Researcher: A tyrosine on the target, a bacterial PIN domain-containing protein, meets two helices of our minibinder at once. Here is the target: MALQEEMTEKIFFDTSAIYTYINRKDPDHRRIKNIVAPFRGKFVITNYIFDEIITLVSARLGHETALYVGSILRNSPQIENIWVTQNDEAEAWKLFVERKDKEYSFTDCTSFVVMRRIGIKKSLALDGHFRQEGFEG

And the starting binder: MTKEELIKKIEKILKKEKFKVSREDVVDLVDTLLASLDWIKENQGIPVKFDPVVIFQELPDKEKKKMYKFHDENFDKLIELAKEVRKQ

The predicted pose of the binder on its target:
């Protein structure tokens, strides 16, 4: 099998990990930075992740920082932006209802559905929800 | 050029622009620039650039705006300096 550029590694970039990278005061900041900074592949987010992270950064770090972070997430060629479709939302709702004992957010459920749809198995997140749902990371 | 020489050069650049930064902040910036070089070469693009957000997050919003603008305007220069370290 030929190893080529088309096999660029992709990792799903959850809100928790994005925020931990951004927030120097987070006790996990250094660990996440050491993963993100040398990473040569592409980070994947969804429009739901974008909404969640911009809202959080605006609240915690200020509007100007949220503008800058948003520009990076929308324009960086290292970021792949995936749209959550109506079908993805329907499947995420089913998952949200079925996994009542897991304490997943609805955004988590949309992330899981999108990851399965596009074939991404690896995630970068701080809580255990992605591993509980069977993803790597 | 050595990594230490790059750290000192970037410290000088930021001081000239009147930014107050610690050595630790500059070391973090340098490490990120060096880690980014392979990605930039292989992908002909700009990787994620969260460095100013991380390094300067304690500044007032007006100062953050100034720093983010400076970083955007000078990123290519910073990358060129980092390439000199890789030549060693």
């Amino acid at each position: 099998m030929a190893l080529q550029e088309e096999m660029t590694e992709k990792i799903f970039f959850d809100t928790s990990a994005i925020y931990t990278y951004i927030n120097r005061k987070d006790p996990d900041h250094r660990r996440i930075k050491n993963i993100v900074a040398p990473f040569r592949g592409k980070f994947v987010i969804t429009n739901y992740i974008f909404d969640e992270i911009i809202t959080l950064v605006s609240a915690r770090l200020g509007h100007e920082t949220a503008l800058y972070v948003g520009s990076i997430l929308r324009n960086s060629p290292q970021i792949e932006n995936i749209w959550v479709t109506q079908n993805d939302e329907a499947e995420a709702w089913k998952l949200f209802v079925e996994r009542k004992d897991k304490e997943y957010s609805f955004t988590d459920c949309t992330s899981f559905v999108v990851m399965r749809r596009i074939g991404i198995k690896k995630s970068l997140a701080l809580d255990g929800h992605f591993r509980q749902e069977g993803f790597e990371g | 050029m050595t990594k230490e020489e790059l750290i000192k050069k970037i410290e000088k650049i930021l001081k000239k622009e009147k930014f107050k930064v610690s050595r630790e902040d500059v070391v973090d910036l340098v490490d990120t620039l060096l880690a980014s070089l392979d990605w930039i070469k292989e992908n002909q693009g700009i990787p994620v650039k969260f460095d100013p957000v991380v390094i300067f997050q304690e500044l007032p919003d007006k100062e953050k705006k100034k720093m983010y603008k400076f970083h955007d305007e000078n990123f290519d220069k910073l990358i060129e300096l980092a390439k000199e370290v890789r030549k060693q």

What surrounds that tyrosine?

Modeller: It is target Tyr68, beside a hydrophobic patch formed by Tyr21, Ile22, Val69, Ile72 and Leu73. The binder's third helix covers this patch, and its fourth runs past target Glu64 and Thr65. Binder loops reach target Arg24 and Lys25 in one place and Arg40 and Gln78 in another. Every structure and outcome we discuss is a computed prediction about the interface, not a measurement.

Researcher: Take that binder as the template, our best design so far. What happens with D25E and V54L?

Modeller: The candidate ranks lower. Binder Asp25 in the second helix forms a salt bridge with target Arg24, while Val54 in the third rests against target Tyr21, Ile22 and His29. Both swaps keep the chemistry but add bulk, which may spoil the fit. No reliable binding arrangement emerges, so neither can be singled out.

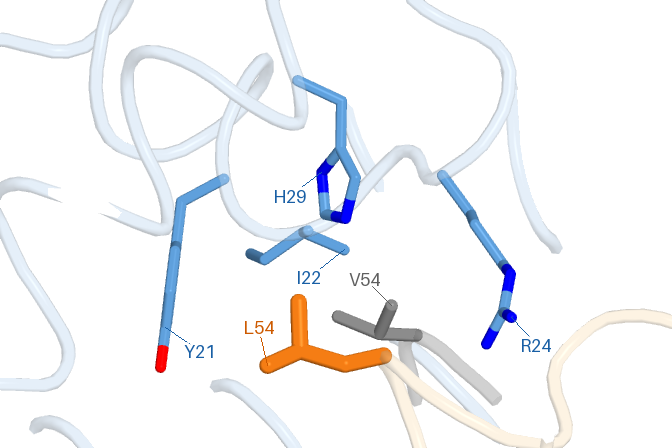
Binder swap V54L near target Tyr21, Ile22, Arg24 and His29, with the old side chain gray, the new one orange and the target blue. Dashes in these pictures mark polar contacts in a single prediction; the text goes by what most predictions agree on, which may be fewer bonds.

Researcher: How about E58L with K65E?

Modeller: That pair is expected to hurt, and the binder's placement becomes uncertain. Leucine cannot keep the salt bridge from binder loop residue Glu58 to target Lys25, and replacing binder Lys65 puts an acid where it could repel target Glu64. Either might contribute.

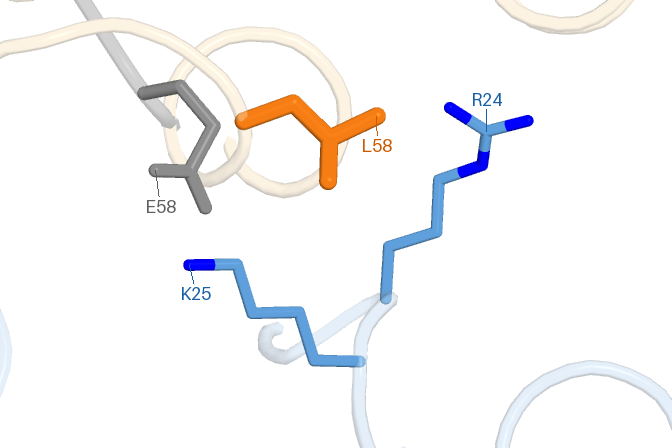
Binder swap E58L beside target Arg24 and Lys25.

Researcher: And W39Y?

Modeller: It is predicted to be harmless but no improvement, so the template stays. In its binder loop, Trp39 hydrogen-bonds to the backbone of target Arg40 and Gly41 and lies against Arg40, Pro77 and Gln78. Tyrosine keeps just the packing with Arg40 and Gln78, suggesting that a smaller aromatic ring suffices.

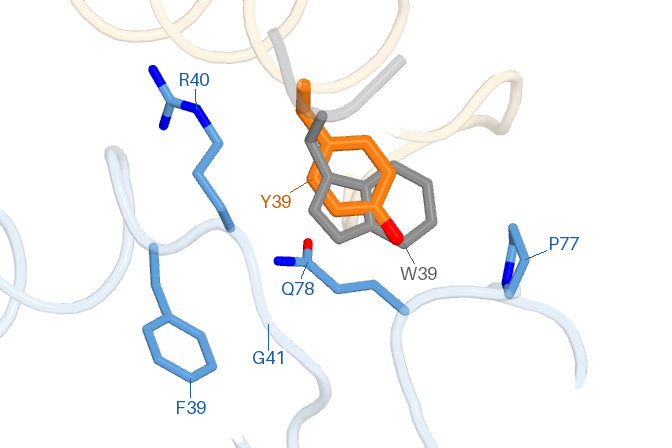
Binder swap W39Y with target Arg40, Gly41, Pro77 and Gln78.

Researcher: What does D51L do, in the third helix?

Modeller: Predicted affinity rises, and this becomes the template. Binder Asp51 only grazes target Tyr21 and Lys33, and leucine finds no consistent partner. Elsewhere, binder Ile46 gains contact with target Phe43 and Gln78, while binder Val48 leaves target Ile72 and Ser76, and binder Glu42 loses its salt bridge to target Arg40. The benefit may be indirect, as leucine favors a helix more than aspartate does.

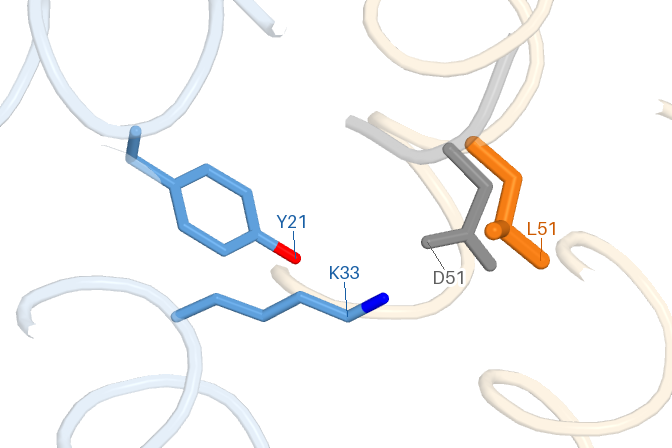
Binder swap D51L near target Tyr21 and Lys33.

Researcher: What about K64H, in the fourth helix?

Modeller: It brings a large predicted loss, with no dependable docking. In this template, binder Lys64 merely brushes target Leu61 and Thr65, so its contacts don't explain a drop of that size.

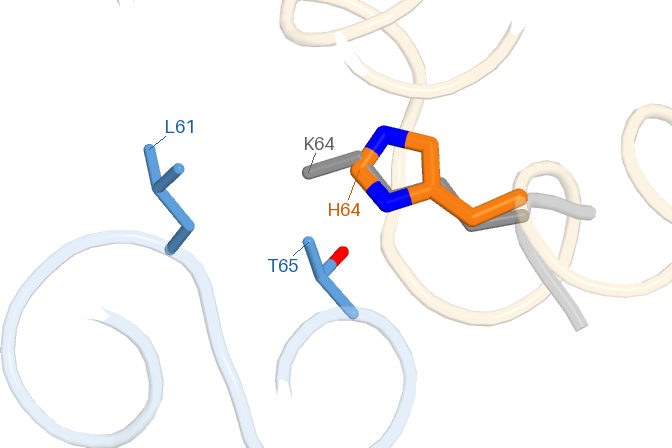
Binder swap K64H near target Leu61 and Thr65.

Researcher: Suppose A35L, W39Y and I46W come together.

Modeller: The candidate ranks higher, and all three carry forward. Binder Ile46, in the third helix, touches target Phe43, Gln78 and Ile79. Tryptophan also reaches Phe13, Val36, Ile72 and Ser76 and hydrogen-bonds to Gln78, so its broad ring seems suited to this largely hydrophobic pocket. Binder Leu35 meets target Lys33 and Ala37 where alanine had no steady partner, and binder Tyr39 adds target Pro38 to its Arg40 contact. This candidate alone cannot divide the credit.

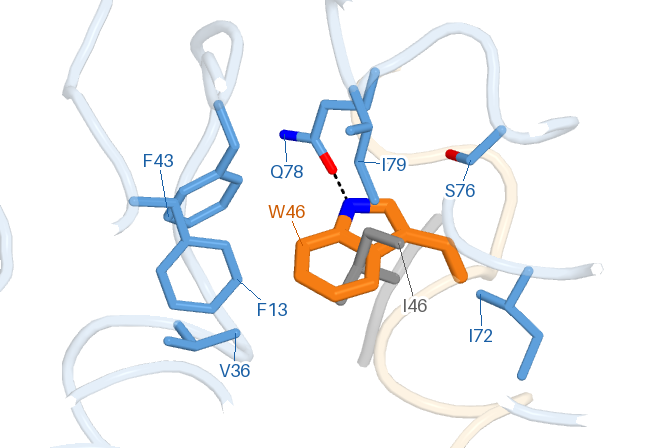
Binder swap I46W among target Phe13, Val36, Phe43, Ile72, Ser76, Gln78 and Ile79.

Researcher: How do P47S and Y68K fare?

Modeller: Predicted affinity falls sharply, and the complex has no trustworthy arrangement. Binder Pro47 touches target Ala37 and makes a backbone hydrogen bond to target Tyr21. The binder's own Tyr68 lies against target Thr65 and Tyr68 and hydrogen-bonds to Thr65. Lysine would lack that flat packing surface, though the swaps aren't separated here.

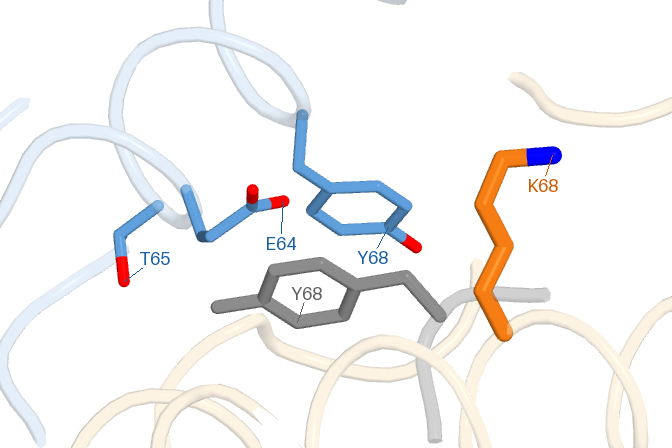
Binder swap Y68K facing target Glu64, Thr65 and Tyr68.

Researcher: What is the verdict on K49L?

Modeller: It is predicted to be harmful. Like binder Lys49, the leucine touches target Ile72 from the third helix and keeps a backbone hydrogen bond to target Tyr68. Its greater hydrophobicity buys no new partner, while binder contacts with target Ala37, Leu61 and Pro77 disappear elsewhere, perhaps through a small shift in position.

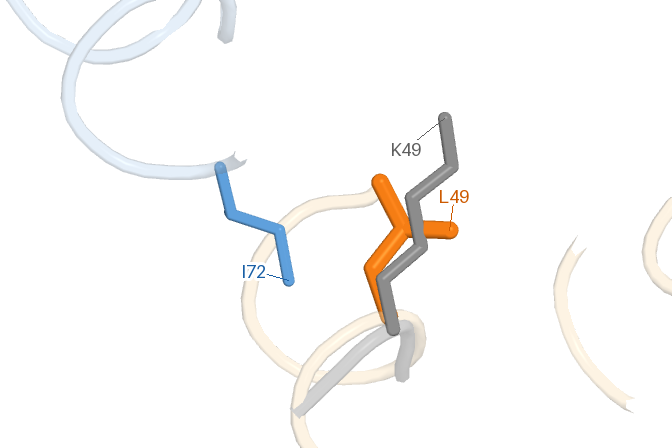
Binder swap K49L beside target Ile72.

Researcher: And N43Y, in the loop before that helix?

Modeller: This one ranks lower. Binder Asn43 scarcely meets the target, whereas tyrosine lies against target Arg40, Pro77 and Gln78 and hydrogen-bonds to the Arg40 backbone. Binder Ser36 loses target Ala37, but that hardly explains the result. Added contacts need not improve a design.

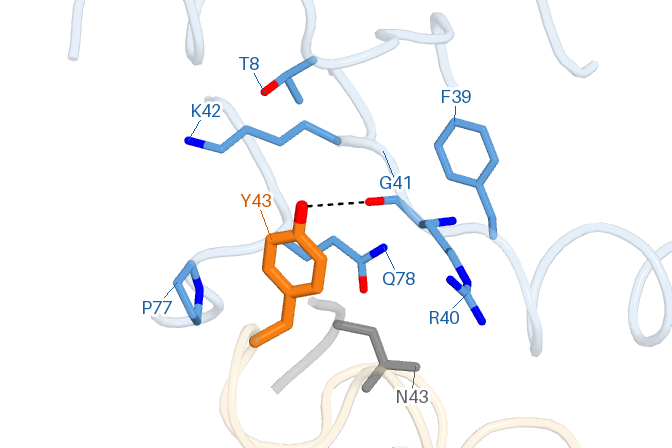
Binder swap N43Y near target Arg40, Pro77 and Gln78.

Researcher: What comes of adding a hydroxyl with F50Y?

Modeller: A predicted loss. Binder Phe50 sits in the patch of target Tyr21, Ile22, Val69, Ile72 and Leu73, and tyrosine keeps the same neighbors. Its hydroxyl gains no hydrogen bond to the target, so the likely cost is burying a polar group in greasy surroundings.

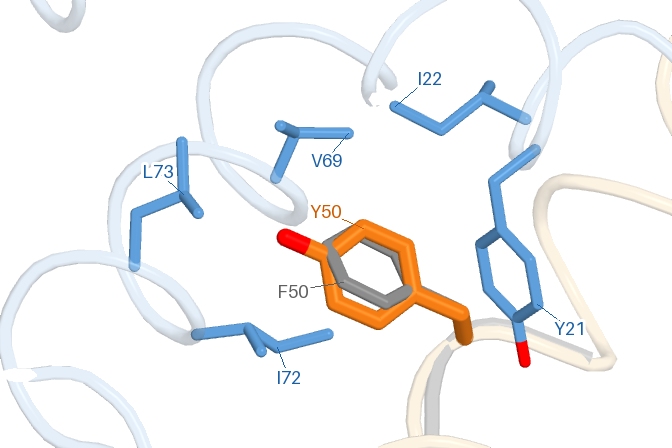
Binder swap F50Y against target Tyr21, Ile22, Val69, Ile72 and Leu73.

Researcher: How does I55M compare with the template?

Modeller: It is expected to help, and it carries forward. Binder Ile55, in the third helix, only skims target Arg24, and methionine has no lasting target contact. Some interactions even vanish, including the salt bridge from binder Glu58 to target Lys25. The contacts leave this gain unexplained.

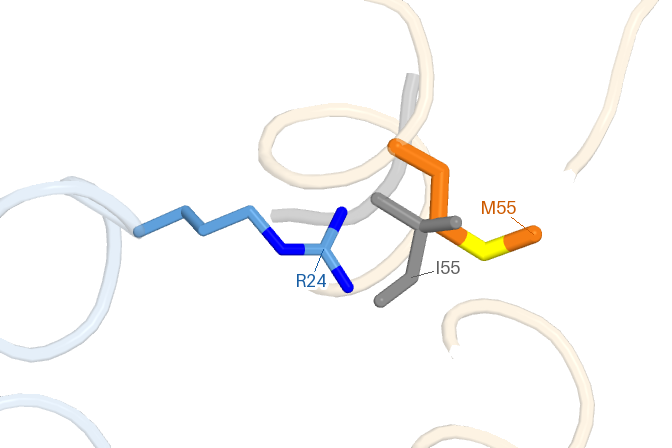
Binder swap I55M near target Arg24.

Researcher: What about D25S, L35K and E42D together?

Modeller: They rank far lower. Binder Ser25 has a hydrogen bond to target Arg24 in place of a salt bridge, and binder Lys35 gives up leucine's packing against target Ala37. In the loop, binder Asp42 pairs with target Arg40, where glutamate had little contact. Binder Trp46 also loses target Ile72. The weakened anchoring of the second helix may outweigh the new charge pair, but no single swap can be blamed.

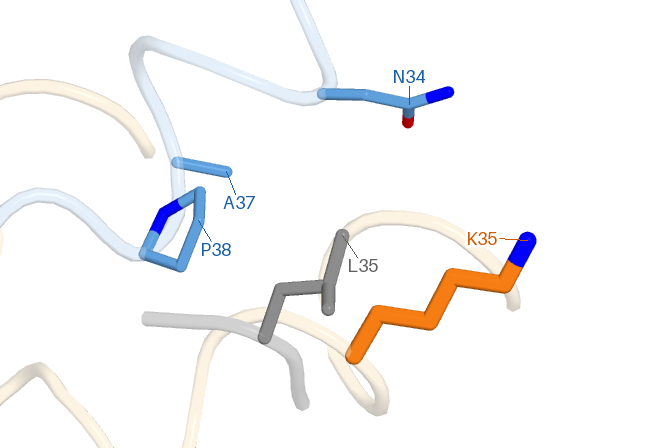
Binder swap L35K near target Asn34, Ala37 and Pro38.

Researcher: And Q44L?

Modeller: Predicted affinity falls. Binder loop residue Gln44 rests on target Pro77, and leucine fails to hold that contact. Binder Trp46 trades target Ile72 for Tyr21, so the swap may disturb how the nearby ring sits.

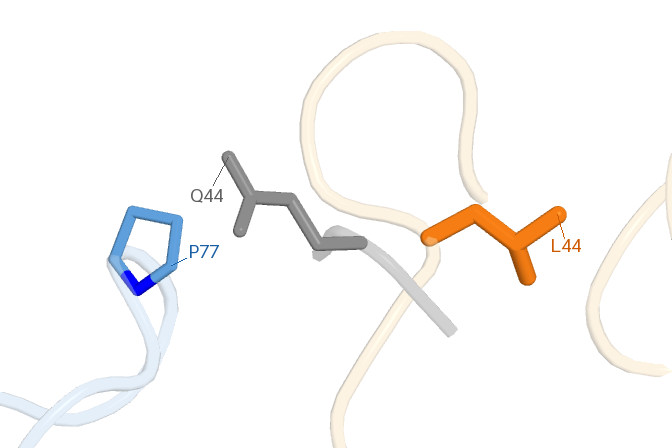
Binder swap Q44L beside target Pro77.

Researcher: Where does V53L with K65E land?

Modeller: Far below the template in the ranking. Binder Leu53 keeps valine's contacts with target Ile22, Thr65 and Tyr68 and adds Val69, but binder Glu65 puts negative charge close to target Glu64. Binder Gln57 also loses its hydrogen bond to the backbone of target Ile22. Repulsion would fit both candidates containing K65E, although crowding by leucine remains possible.

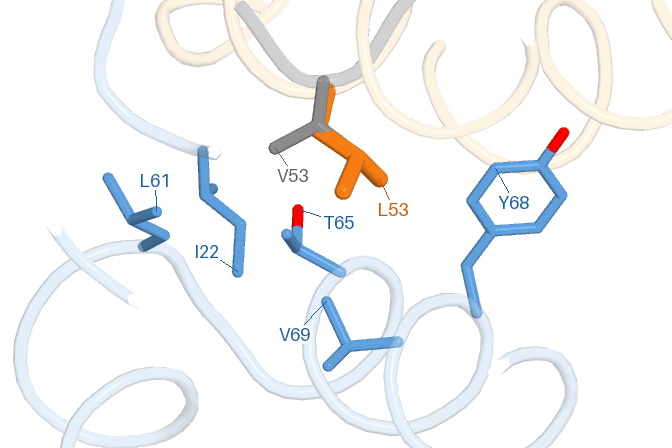
Binder swap V53L among target Ile22, Leu61, Thr65, Tyr68 and Val69.

Researcher: What do P52V and H71F do?

Modeller: They give a predicted gain and join the template. Binder Pro52 and His71, in the third and fourth helices, make only glancing contact with target Tyr68, and neither replacement has a steady target partner. Elsewhere, binder Asp38 gains a salt bridge to target Arg40, and binder Glu42 a backbone hydrogen bond to target Gln78. Removing a helical proline might let the binder settle differently, but either swap could be responsible.

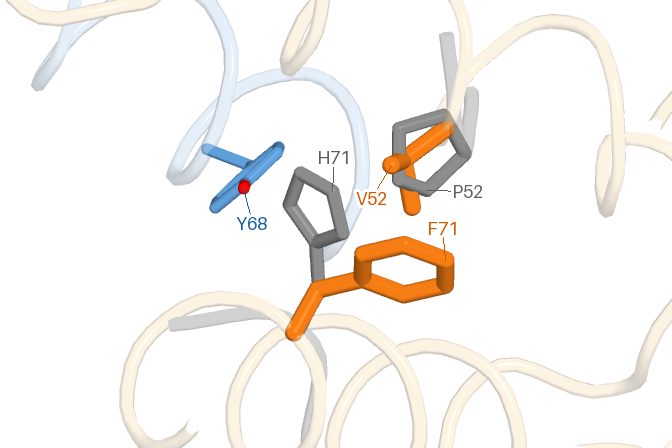
Binder swaps P52V and H71F near target Tyr68.

Researcher: And P47S on its own?

Modeller: It ranks about level, so the template keeps proline. Binder Ser47 preserves the backbone hydrogen bond to target Tyr21 while losing proline's contact with target Val36. That points toward Y68K as the trouble in the earlier pair, though the template has since changed.

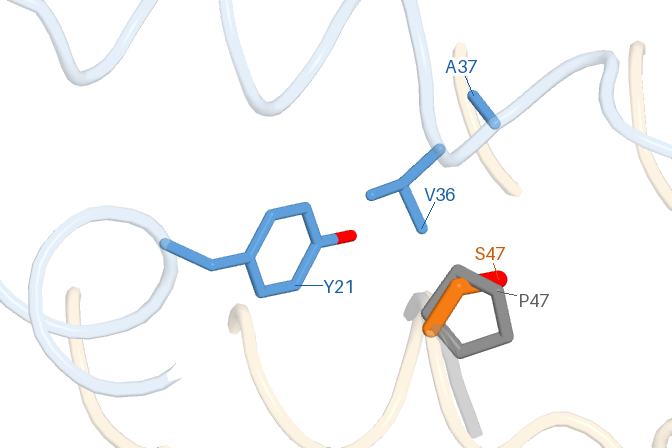
Binder swap P47S near target Tyr21, Val36 and Ala37.

Researcher: What if W46I restores the original residue?

Modeller: That is predicted to be very harmful. Binder Ile46 touches target Ser76, Gln78 and Ile79 but no longer reaches Phe13, Val36, Phe43 or Ile72, and tryptophan's hydrogen bond to Gln78 goes too. This isolates position 46 and supports the idea that the pocket needs a large ring to fill it.

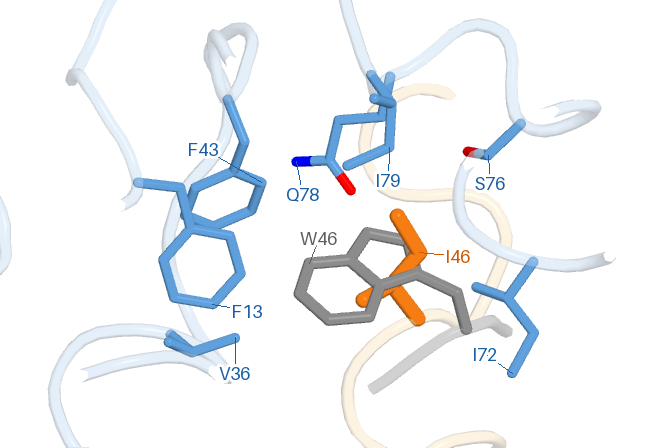
Binder swap W46I among target Phe13, Val36, Phe43, Ile72, Ser76, Gln78 and Ile79.

Researcher: How about T32S, Q57G and K65R?

Modeller: The combination is expected to hurt. Binder Arg65 forms a salt bridge with target Glu64, and binder position 32, in the second helix, has little contact either way. Glycine, however, removes the hydrogen bond from binder Gln57 to the backbone of target Ile22 and may loosen the loop. That is a plausible cause, though not an isolated one.

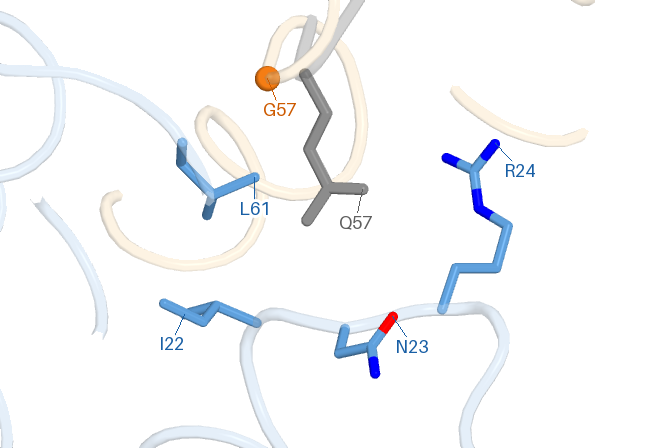
Binder swap Q57G near target Ile22, Asn23, Arg24 and Leu61.

Researcher: And Q44H, F50Y and K64F?

Modeller: This candidate ranks lower. Binder His44 still touches target Pro77, and binder Tyr50 adds target Ile18, again without a hydrogen bond. Binder Phe64 packs against target Glu64 and Tyr68 but forfeits the hydrogen bonds that lysine makes in this template to target Thr65 and the Leu61 backbone. Since F50Y alone was a predicted loss, the other swaps' shares are unclear.

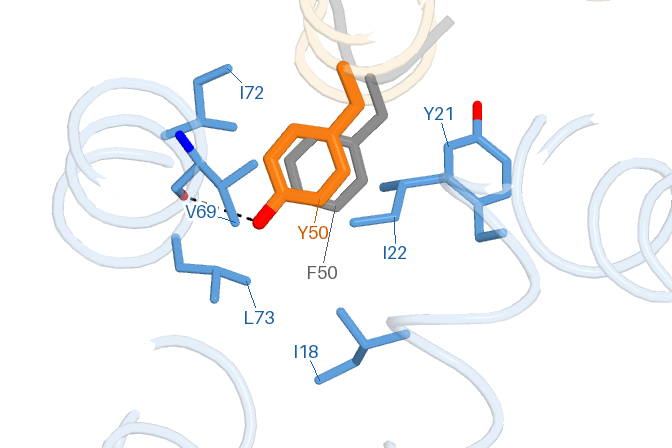
Binder swap F50Y with target Ile18, Tyr21, Ile22, Val69, Ile72 and Leu73.

Researcher: Which design comes out best overall?

Modeller: The template carrying A35L, W39Y, I46W, D51L, P52V, I55M and H71F. It ranks far higher than the start, and its interface is predicted with confidence. Its sequence is: MTKEELIKKIEKILKKEKFKVSREDVVDLVDTLLLSLDYIKENQGWPVKFLVVVMFQELPDKEKKKMYKFFDENFDKLIELAKEVRKQ

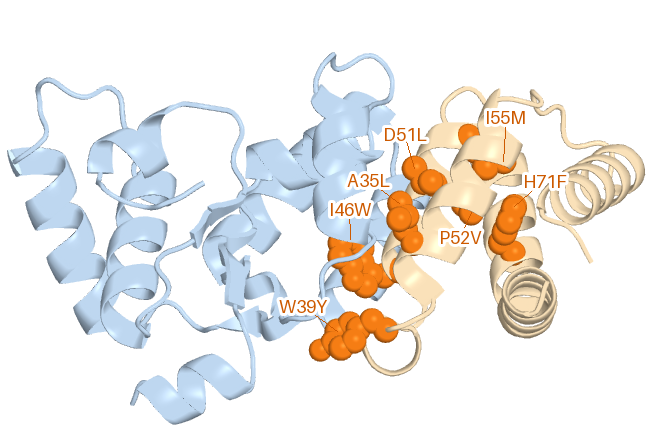
The whole final complex, with the target pale blue, the binder pale orange and side chains that differ from the start as orange spheres.

Researcher: So what does this target want from a binder?

Modeller: The predictions favor two aromatic anchors on the binder's third helix: tryptophan at 46, filling the pocket around target Phe13, Val36 and Phe43, and phenylalanine at 50, on the patch around target Tyr21 and Leu73. Tryptophan or tyrosine serves at binder position 39. Leucine at 51, which ends up against target Tyr21 and Lys33, and methionine at 55 are also favored, for less clear reasons.

Around that core, they favor keeping binder Lys49, Lys64 and Gln44. With less certainty, since the swaps came in groups, they also favor binder Tyr68 against target Thr65 and Tyr68, Asp25 facing target Arg24, Leu35 on target Ala37, Gln57 reaching the target Ile22 backbone, and a positive residue at 65 facing target Glu64. The swaps to avoid, by these predictions, are those that shrink binder position 46, add a hydroxyl at 50, put tyrosine at 43 or histidine at 64, or probably place an acid beside target Glu64.